Student: The site on 5-formyltetrahydrofolate cyclo-ligase from Nitrososphaerota mixes charged side chains with oily ones and with loop backbone. How can a nanobody cover the nonpolar parts while giving polar groups partners to replace their water?

Here is the target: MVESKENIRKQFLQKRDGLSADFISISSKQIRKNLNKIEEYRNAQSVACYHSTGSEVKTHEIMQEILSHGKTLGLPRVKGNEIMFCDVKKFEDLEKGEFGIMEPKQNCPILEKFDIIVVPAIAMAENGQRLGYGMGYYDRFLAGKNTLTIALAYTKSIAKNIPKSDSDILIDMIVTEDGVIESKIG

Here is the starting nanobody: QVQLQESGGGLVQAGGSLRLSCAASGSGVIIGAMGWYRQAPGKEREQVAGIWTDGTANYADSVKGRFTISRDNDTVYLQMNSLKPEDTAVYYCAALPYGSGAYLRDKIYWGQGTQVTVSS

The predicted pose of the binder on its target:
Amino acid sequence: MVESKENIRKQFLQKRDGLSADFISISSKQIRKNLNKIEEYRNAQSVACYHSTGSEVKTHEIMQEILSHGKTLGLPRVKGNEIMFCDVKKFEDLEKGEFGIMEPKQNCPILEKFDIIVVPAIAMAENGQRLGYGMGYYDRFLAGKNTLTIALAYTKSIAKNIPKSDSDILIDMIVTEDGVIESKIG
Amino acid sequence: QVQLQESGGGLVQAGGSLRLSCAASGSGVIIGAMGWYRQAPGKEREQVAGIWTDGTANYADSVKGRFTISRDNDTVYLQMNSLKPEDTAVYYCAALPYGSGAYLRDKIYWGQGTQVTVSS
Repeated sequence: MVESKENIRKQFLQKRDGLSADFISISSKQIRKNLNKIEEYRNAQSVACYHSTGSEVKTHEIMQEILSHGKTLGLPRVKGNEIMFCDVKKFEDLEKGEFGIMEPKQNCPILEKFDIIVVPAIAMAENGQRLGYGMGYYDRFLAGKNTLTIALAYTKSIAKNIPKSDSDILIDMIVTEDGVIESKIG
Repeated sequence: QVQLQESGGGLVQAGGSLRLSCAASGSGVIIGAMGWYRQAPGKEREQVAGIWTDGTANYADSVKGRFTISRDNDTVYLQMNSLKPEDTAVYYCAALPYGSGAYLRDKIYWGQGTQVTVSS
């Protein structure tokens, strides 16, 4: 029986939420180290990233690293059905919203182009198929763009198969605590 | 769309207890956080407590030690002990879709509210 995306999301989110805080912390640090093995990432001058919440791969040190190198950091804001990325120069450009979520202040300029976009996922297949939270924000943002895309995922979040929708955007690279997976073989 | 159904409000004497519950229903949306807000007459709505899918909880300073939030899938509970008259308010259930570090204020789902009245 073919499993729906919704069922796969629930299964993988439950698995990710079951990871210990120590595993998440250690794995996230290793993922940052492995991210730095990618030449395109080290050479990027502008990086869109996400501000991690819950059991997501932690991005605080990644964001600090981008800023400390004088690079442009874009962090997401959602309005309506669209995701946009705002220029964040320092952590004081963030404000605390509902449930303690940090997002760019309203006066941060919007950025439309990046050398690299770092995306979250509930699950990844090695062919680059990403399973996000079901809102389609990243798929809509990435449509028609040639920007290099990198997903951060724990090894335990790698799925054998993920059903593909026509609007799904394949991710170029996956970084796990075990290394870098280049996804475009097919 | 997500719909929130609250229950458990009412009238209670100071020092007493109430348990609020809220069930979320709807399709296609992963709910990352659920929680409770309250609004007393003439005051702004304020967060009381929140809880993520991983069980991480946060509380307003005014309720720490007295209120406990818990969650079972898409149902959230608020156990309110040692109630004080200043806890009197309409209590609103809130649900936040999972949105990878983005502020989703326009996407927060709200319940209709349940009245809690604490008599002295």

Tutor: We can compare each mutant with the reference, meaning the best design so far. Every structure and binding effect here is predicted by computation, not measured. Numbering runs sequentially along each chain, without an antibody scheme.

Student: What comes of tryptophan in place of Tyr103, in the binder's CDR3?

Tutor: Predicted affinity is about the same. Tyrosine rests against target Glu103, whereas the larger ring also reaches His51, Pro76, Ile101 and their neighbours, and the residue hydrogen-bonds to Glu103 and nearby backbone. Binder Leu96 and Ala102 lose contacts, perhaps cancelling the gain. The starting design remains the reference.

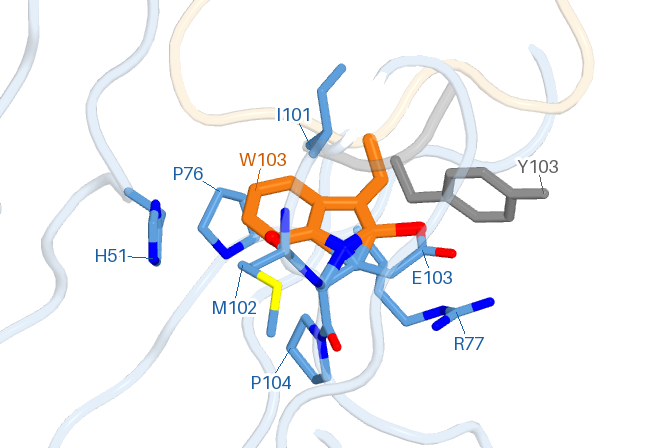
Tryptophan (orange) in place of Tyr103 (gray), with target residues including His51, Pro76, Ile101 and Glu103 in blue. Here and below, any dashes link polar atoms that lie close in one sampled model; the text follows the consensus of the predictions, so the two can differ.

Student: And asparagine in place of Gly35 in CDR1, with arginine in place of Ala102 in CDR3?

Tutor: This mutant scores far below the reference. Gly35 grazes target Phe99, and Ala102 sits against target Pro76 and Val78. The mutant cannot be placed reliably, so crowding by either larger side chain is only a guess.

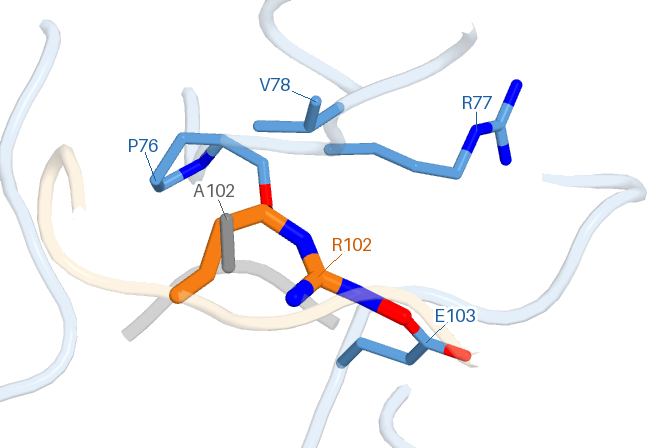
Arginine in place of Ala102, with target Pro76, Arg77, Val78 and Glu103.

Student: What about serine in place of Gly101 and leucine in place of Lys107, both in CDR3?

Tutor: The modelled interface holds level. Serine, like glycine, only brushes the target. Leucine exchanges lysine's hydrogen bond to target Asn81 for nonpolar contact with Val78 and Tyr137, possibly an even trade. Neither replacement is kept.

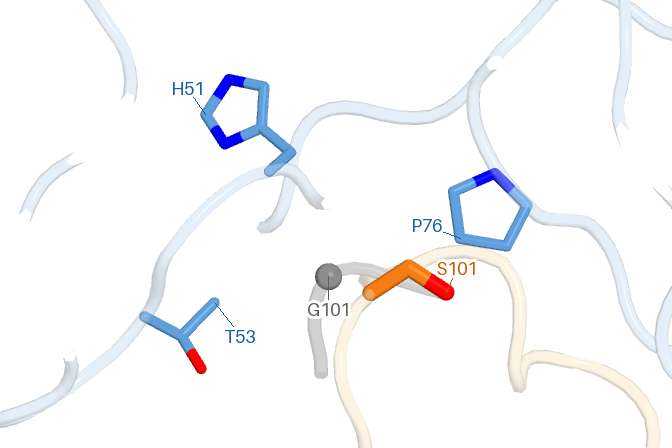
Serine in place of Gly101, with target His51, Thr53 and Pro76.

Student: Suppose CDR3 has tryptophan in place of Ala94?

Tutor: Predicted affinity is lower. Alanine just reaches target Phe99, and there may be no room for an indole, but the mutant has no dependable bound structure to show this.

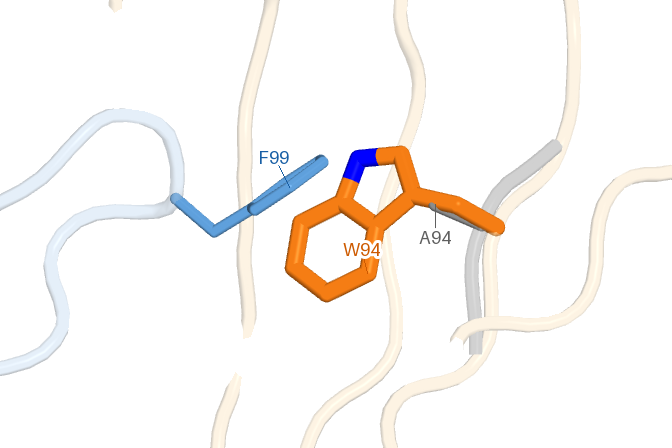
Tryptophan in place of Ala94, with target Phe99.

Student: In CDR2, how does tyrosine in place of Asp54 fare?

Tutor: It scores about even with the reference, which stays. Tyrosine keeps aspartate's contact with target Asp17 and adds target Gly54, while binder Lys107 loses its hydrogen bond to Asn81.

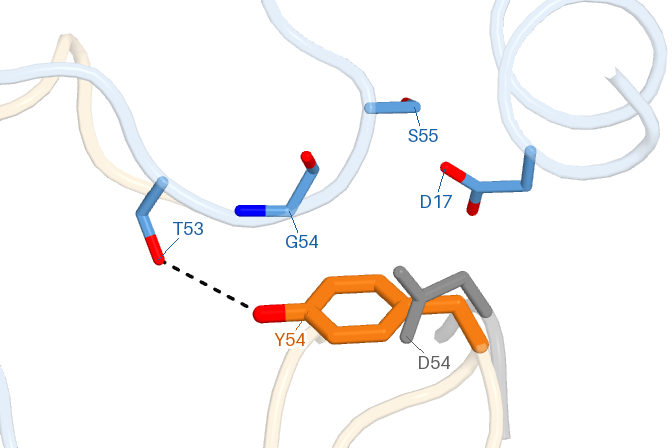
Tyrosine in place of Asp54, with target Asp17, Thr53, Gly54 and Ser55.

Student: What if serine in place of Thr53, in CDR2, accompanies tryptophan in place of Tyr103?

Tutor: Predicted affinity hardly moves, and neither is adopted. Serine preserves the hydrogen bond to target Asp17, as another small hydroxyl residue might be expected to. Tryptophan bonds to target Glu103 and this time lies along Gly97, Glu98 and Ile101, again with no evident benefit from its broader contact.

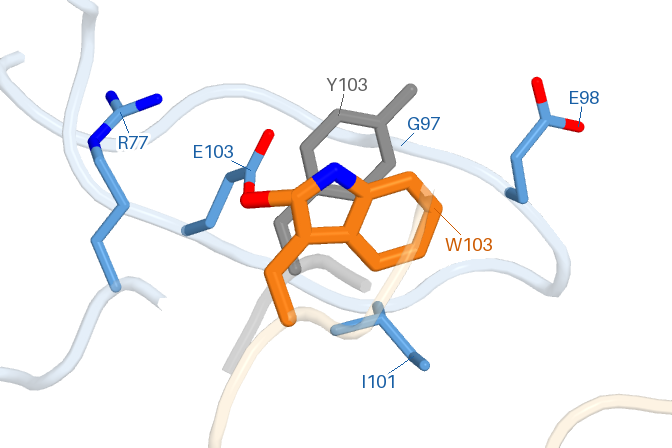
Tryptophan in place of Tyr103, with target Gly97, Glu98, Ile101 and Glu103.

Student: And phenylalanine in place of Gly101?

Tutor: The modelled interface is essentially no better or worse. Where glycine makes only glancing contact, the ring meets target Pro76, Ile83 and Tyr138. However, binder Ala102 leaves Pro76 and binder Leu96 leaves target Ile101, so new packing may merely displace old. Glycine stays.

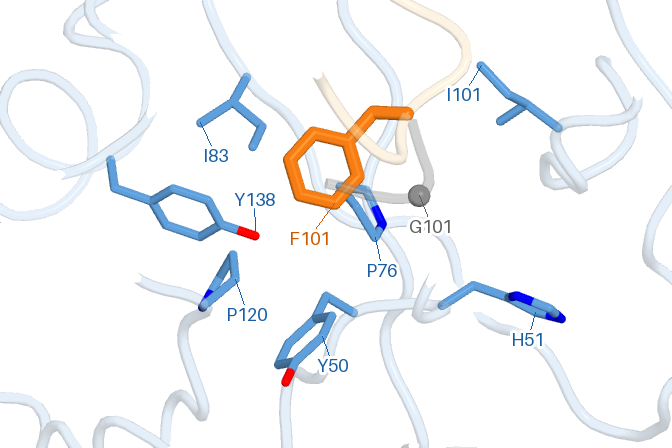
Phenylalanine in place of Gly101, with target residues including Pro76, Ile83 and Tyr138.

Student: What happens with asparagine in place of Asp54 and, in CDR3, glycine in place of Tyr98?

Tutor: Predicted affinity is higher, and this mutant becomes the reference. Glycine gives up tyrosine's hydrogen bond to target Arg16 and its packing against Leu13, Glu56 and Tyr133. Yet binder Ile30 and Thr53 now reach Leu13, and Ile30 forms a backbone hydrogen bond with Tyr133. Asparagine touches target Asp17 and Gly54 without aspartate's negative charge. Either less repulsion or less bulk could help; this pair cannot separate them.

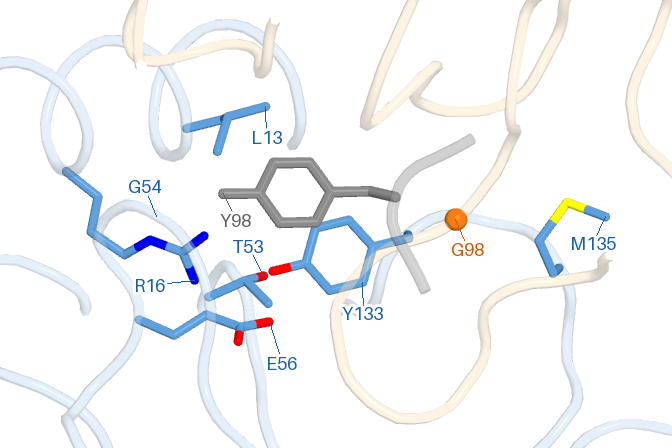
Glycine in place of Tyr98, with target residues including Leu13, Arg16, Glu56 and Tyr133.

Student: From there, what does serine in place of Leu104 do in CDR3?

Tutor: The modelled interface improves greatly, so serine is carried forward. Leucine contacts target Val78, Met135 and Tyr137; serine retains only Val78. Elsewhere, binder Tyr37 gains a hydrogen bond to the backbone of target Phe99, and CDR2 gains contact with target Gly54 and Ser55, while CDR1 loses contacts at Tyr133 and Met135. The smaller residue may let the whole nanobody settle differently.

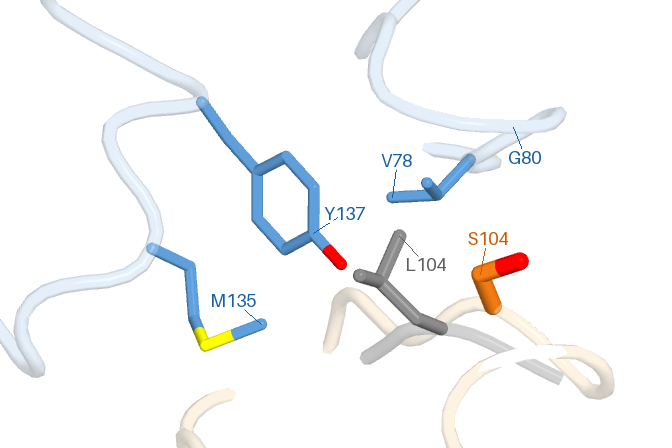
Serine in place of Leu104, with target Val78, Gly80, Met135 and Tyr137.

Student: What about tyrosine in place of Gly98, restoring the original residue?

Tutor: Predicted affinity is much lower. Tyrosine recovers its former contacts, including target Arg16, but binder Trp52 and Asn54 lose target Gly54 and Ser55, and binder Asn58 loses its bond to the Phe99 backbone. This isolates glycine's value in the present reference: the ring seems to gain its contacts at CDR2's expense.

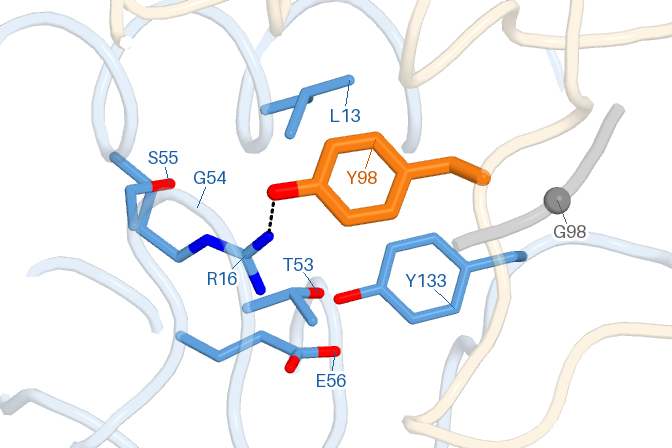
Tyrosine in place of Gly98, with target residues including Leu13, Arg16, Glu56 and Tyr133.

Student: And arginine in place of Tyr103?

Tutor: The modelled interface deteriorates sharply. In this reference, tyrosine lies across target Gly97, Glu98, Ile101 and Glu103, hydrogen-bonding to Glu103 and the Glu98 backbone. Arginine keeps only Ile101. Despite the nearby acids, a flexible positive side chain apparently cannot stand in for the ring.

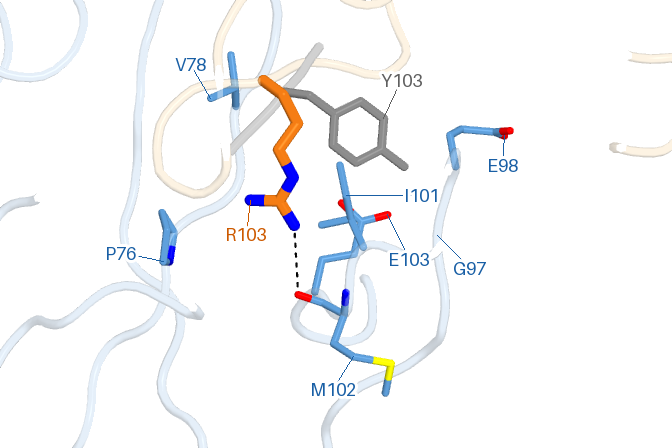
Arginine in place of Tyr103, with target residues including Gly97, Glu98, Ile101 and Glu103.

Student: How about lysine in place of Gly35, with leucine in place of Asn58 in CDR2?

Tutor: The pair scores far below the reference. Lysine forms a salt bridge with target Glu98, and both new side chains touch Phe99. But Asn58's hydrogen bond to the Phe99 backbone disappears, as do binder Tyr37's bonds to Glu98 and Phe99. The salt bridge probably cannot repay that disruption, though neither replacement can be blamed alone.

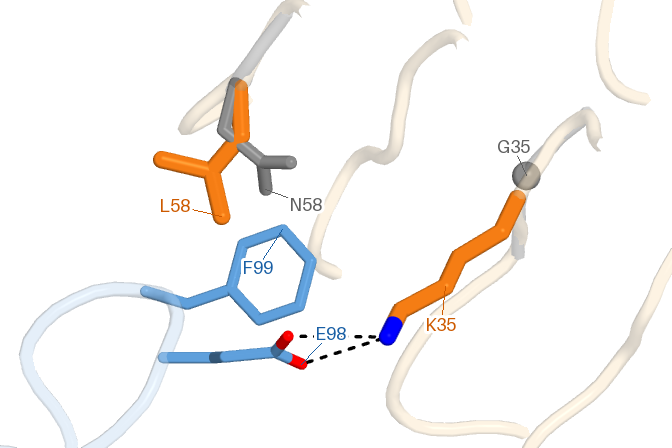
Leucine in place of Asn58 and lysine in place of Gly35, with target Glu98 and Phe99 and the old binder overlaid on the new pose.

Student: In CDR3, what follows from arginine in place of Leu96 and glutamine in place of Arg105?

Tutor: Predicted affinity is far lower. Arg96 keeps leucine's contact with target Phe99, adds Ile101 and bonds to the Glu98 backbone. Glutamine still touches Glu98 but lacks Arg105's salt bridges to Glu98 and Glu103, and binder Tyr103 loses its hydrogen bonds to both. Lost charge pairing, competition from Arg96, or both could be responsible.

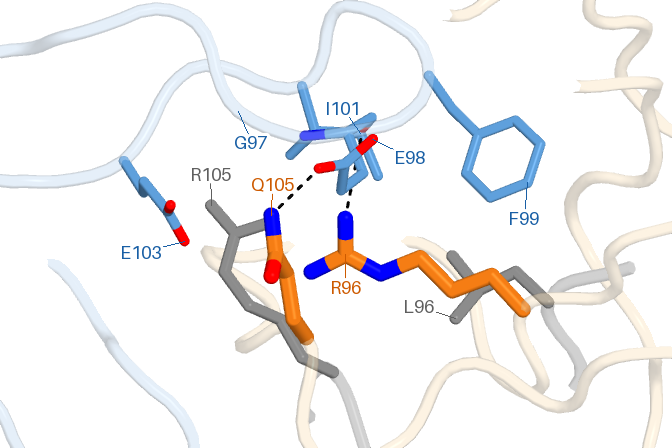
Glutamine in place of Arg105 and arginine in place of Leu96, with target Glu98, Phe99, Ile101 and Glu103.

Student: What does arginine in place of the binder's Thr53 do?

Tutor: It scores well below the reference, a large loss. Threonine hydrogen-bonds to target Asp17; arginine makes a salt bridge there and lies against Leu13. Those contacts do not explain the drop, although the earlier tolerance of serine suggests that small size matters.

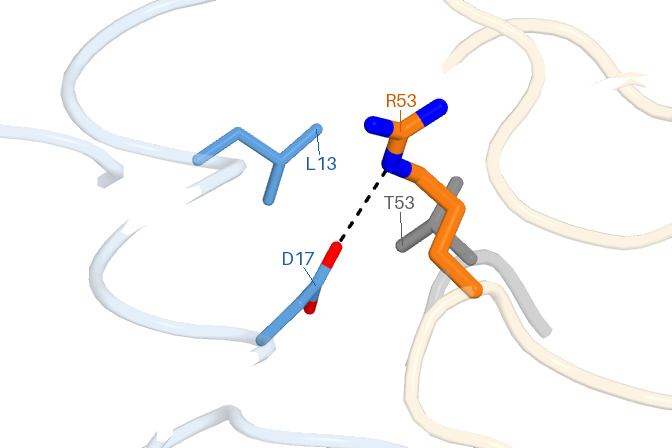
Arginine in place of binder Thr53, with target Leu13 and Asp17.

Student: Next door in CDR2, what about phenylalanine in place of Trp52?

Tutor: That mutant scores above the reference and takes over. The smaller ring keeps target Thr53 and Ile101 while releasing Gly54. In the binder's framework, Gln47 gains a hydrogen bond to the backbone of target Phe99, although Tyr37 loses its packing against that residue. A more compact aromatic may let this face fit the target loop better.

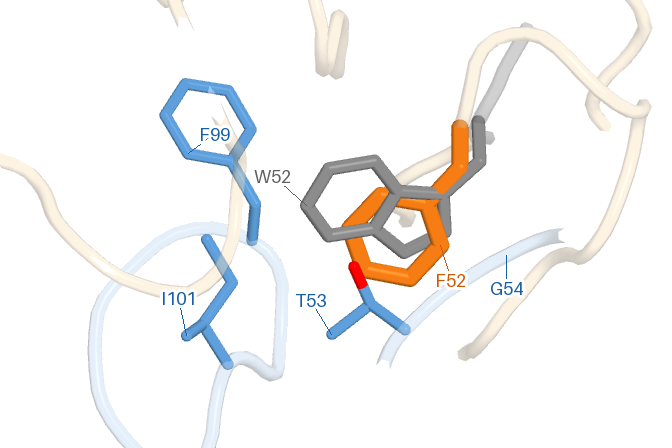
Phenylalanine in place of Trp52, with target Thr53, Gly54, Phe99 and Ile101.

Student: And asparagine in place of Ala33 in CDR1, together with phenylalanine in place of Tyr103?

Tutor: The modelled interface deteriorates severely. Asparagine touches target Phe99, as alanine does. Phenylalanine retains the ring packing and gains a backbone bond with target Val78, but tyrosine's hydrogen bonds to Glu98 and Glu103 are gone. Binder Tyr37 and Gln47 also lose bonds to the target backbone. The missing hydroxyl and the extra bulk at position 33 are both plausible causes.

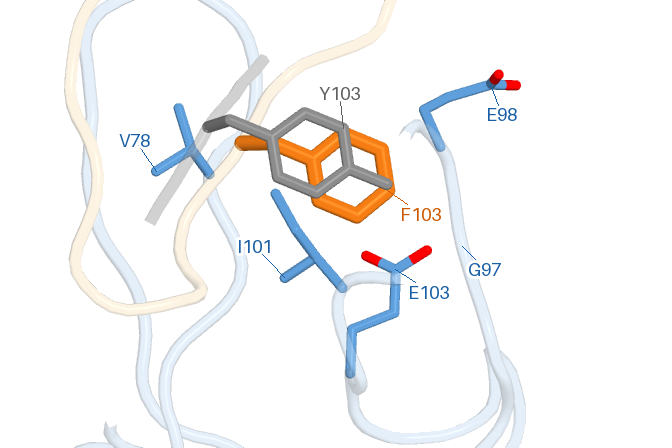
Phenylalanine in place of Tyr103, with target Val78, Glu98, Ile101 and Glu103.

Student: What comes of isoleucine in place of Gly28, in CDR1?

Tutor: Predicted affinity is practically unchanged, so glycine remains. Either residue only skims target Glu6, leaving the added hydrocarbon little to cover. Contacts shift around binder Gln47 and Ala102 without a net benefit.

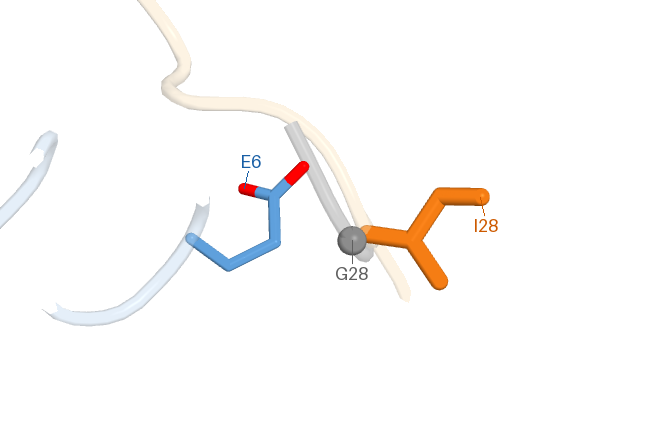
Isoleucine in place of Gly28, with target Glu6.

Student: Which design comes out best overall?

Tutor: The one with phenylalanine in place of Trp52, asparagine in place of Asp54, glycine in place of Tyr98 and serine in place of Leu104. Its predicted affinity is far higher than the starting design's, and its interface is modelled with confidence.

Its sequence is: QVQLQESGGGLVQAGGSLRLSCAASGSGVIIGAMGWYRQAPGKEREQVAGIFTNGTANYADSVKGRFTISRDNDTVYLQMNSLKPEDTAVYYCAALPGGSGAYSRDKIYWGQGTQVTVSS

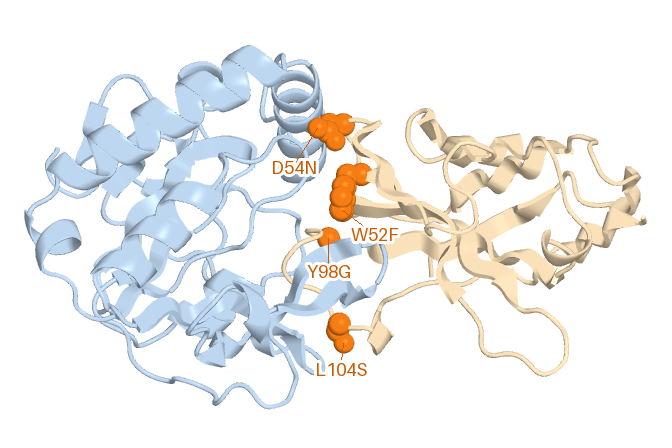
The final complex, with the target pale blue, the binder pale orange and side chains that differ from the start as orange spheres.

Student: So what does this target want from a binder?

Tutor: The predictions favor a close fit around the target stretch from Glu98 to Glu103. Binder Tyr37, Gln47 and Asn58 supply hydrogen bonds to its backbone, while nonpolar Ala33, Ala94, Leu96 and Ile108 surround target Phe99. Binder Tyr103 and Arg105 engage the glutamates. Position 103 seems to suit an aromatic that can donate a hydrogen bond, with tryptophan tolerated in the starting design.

Elsewhere on the binder, they favor a compact aromatic at 52, a small hydroxyl residue at 53 facing target Asp17, glycine at 98 and serine at 104. Neutral Asn54 fits, though its own contribution is unresolved.

They discourage tyrosine at 98, tryptophan at 94, arginine at 53 or 103 and, less certainly, enlarging Gly35. Above all, they favor preserving the hydrogen bonds around target Glu98 and Phe99 over adding bulk or a salt bridge that disturbs them.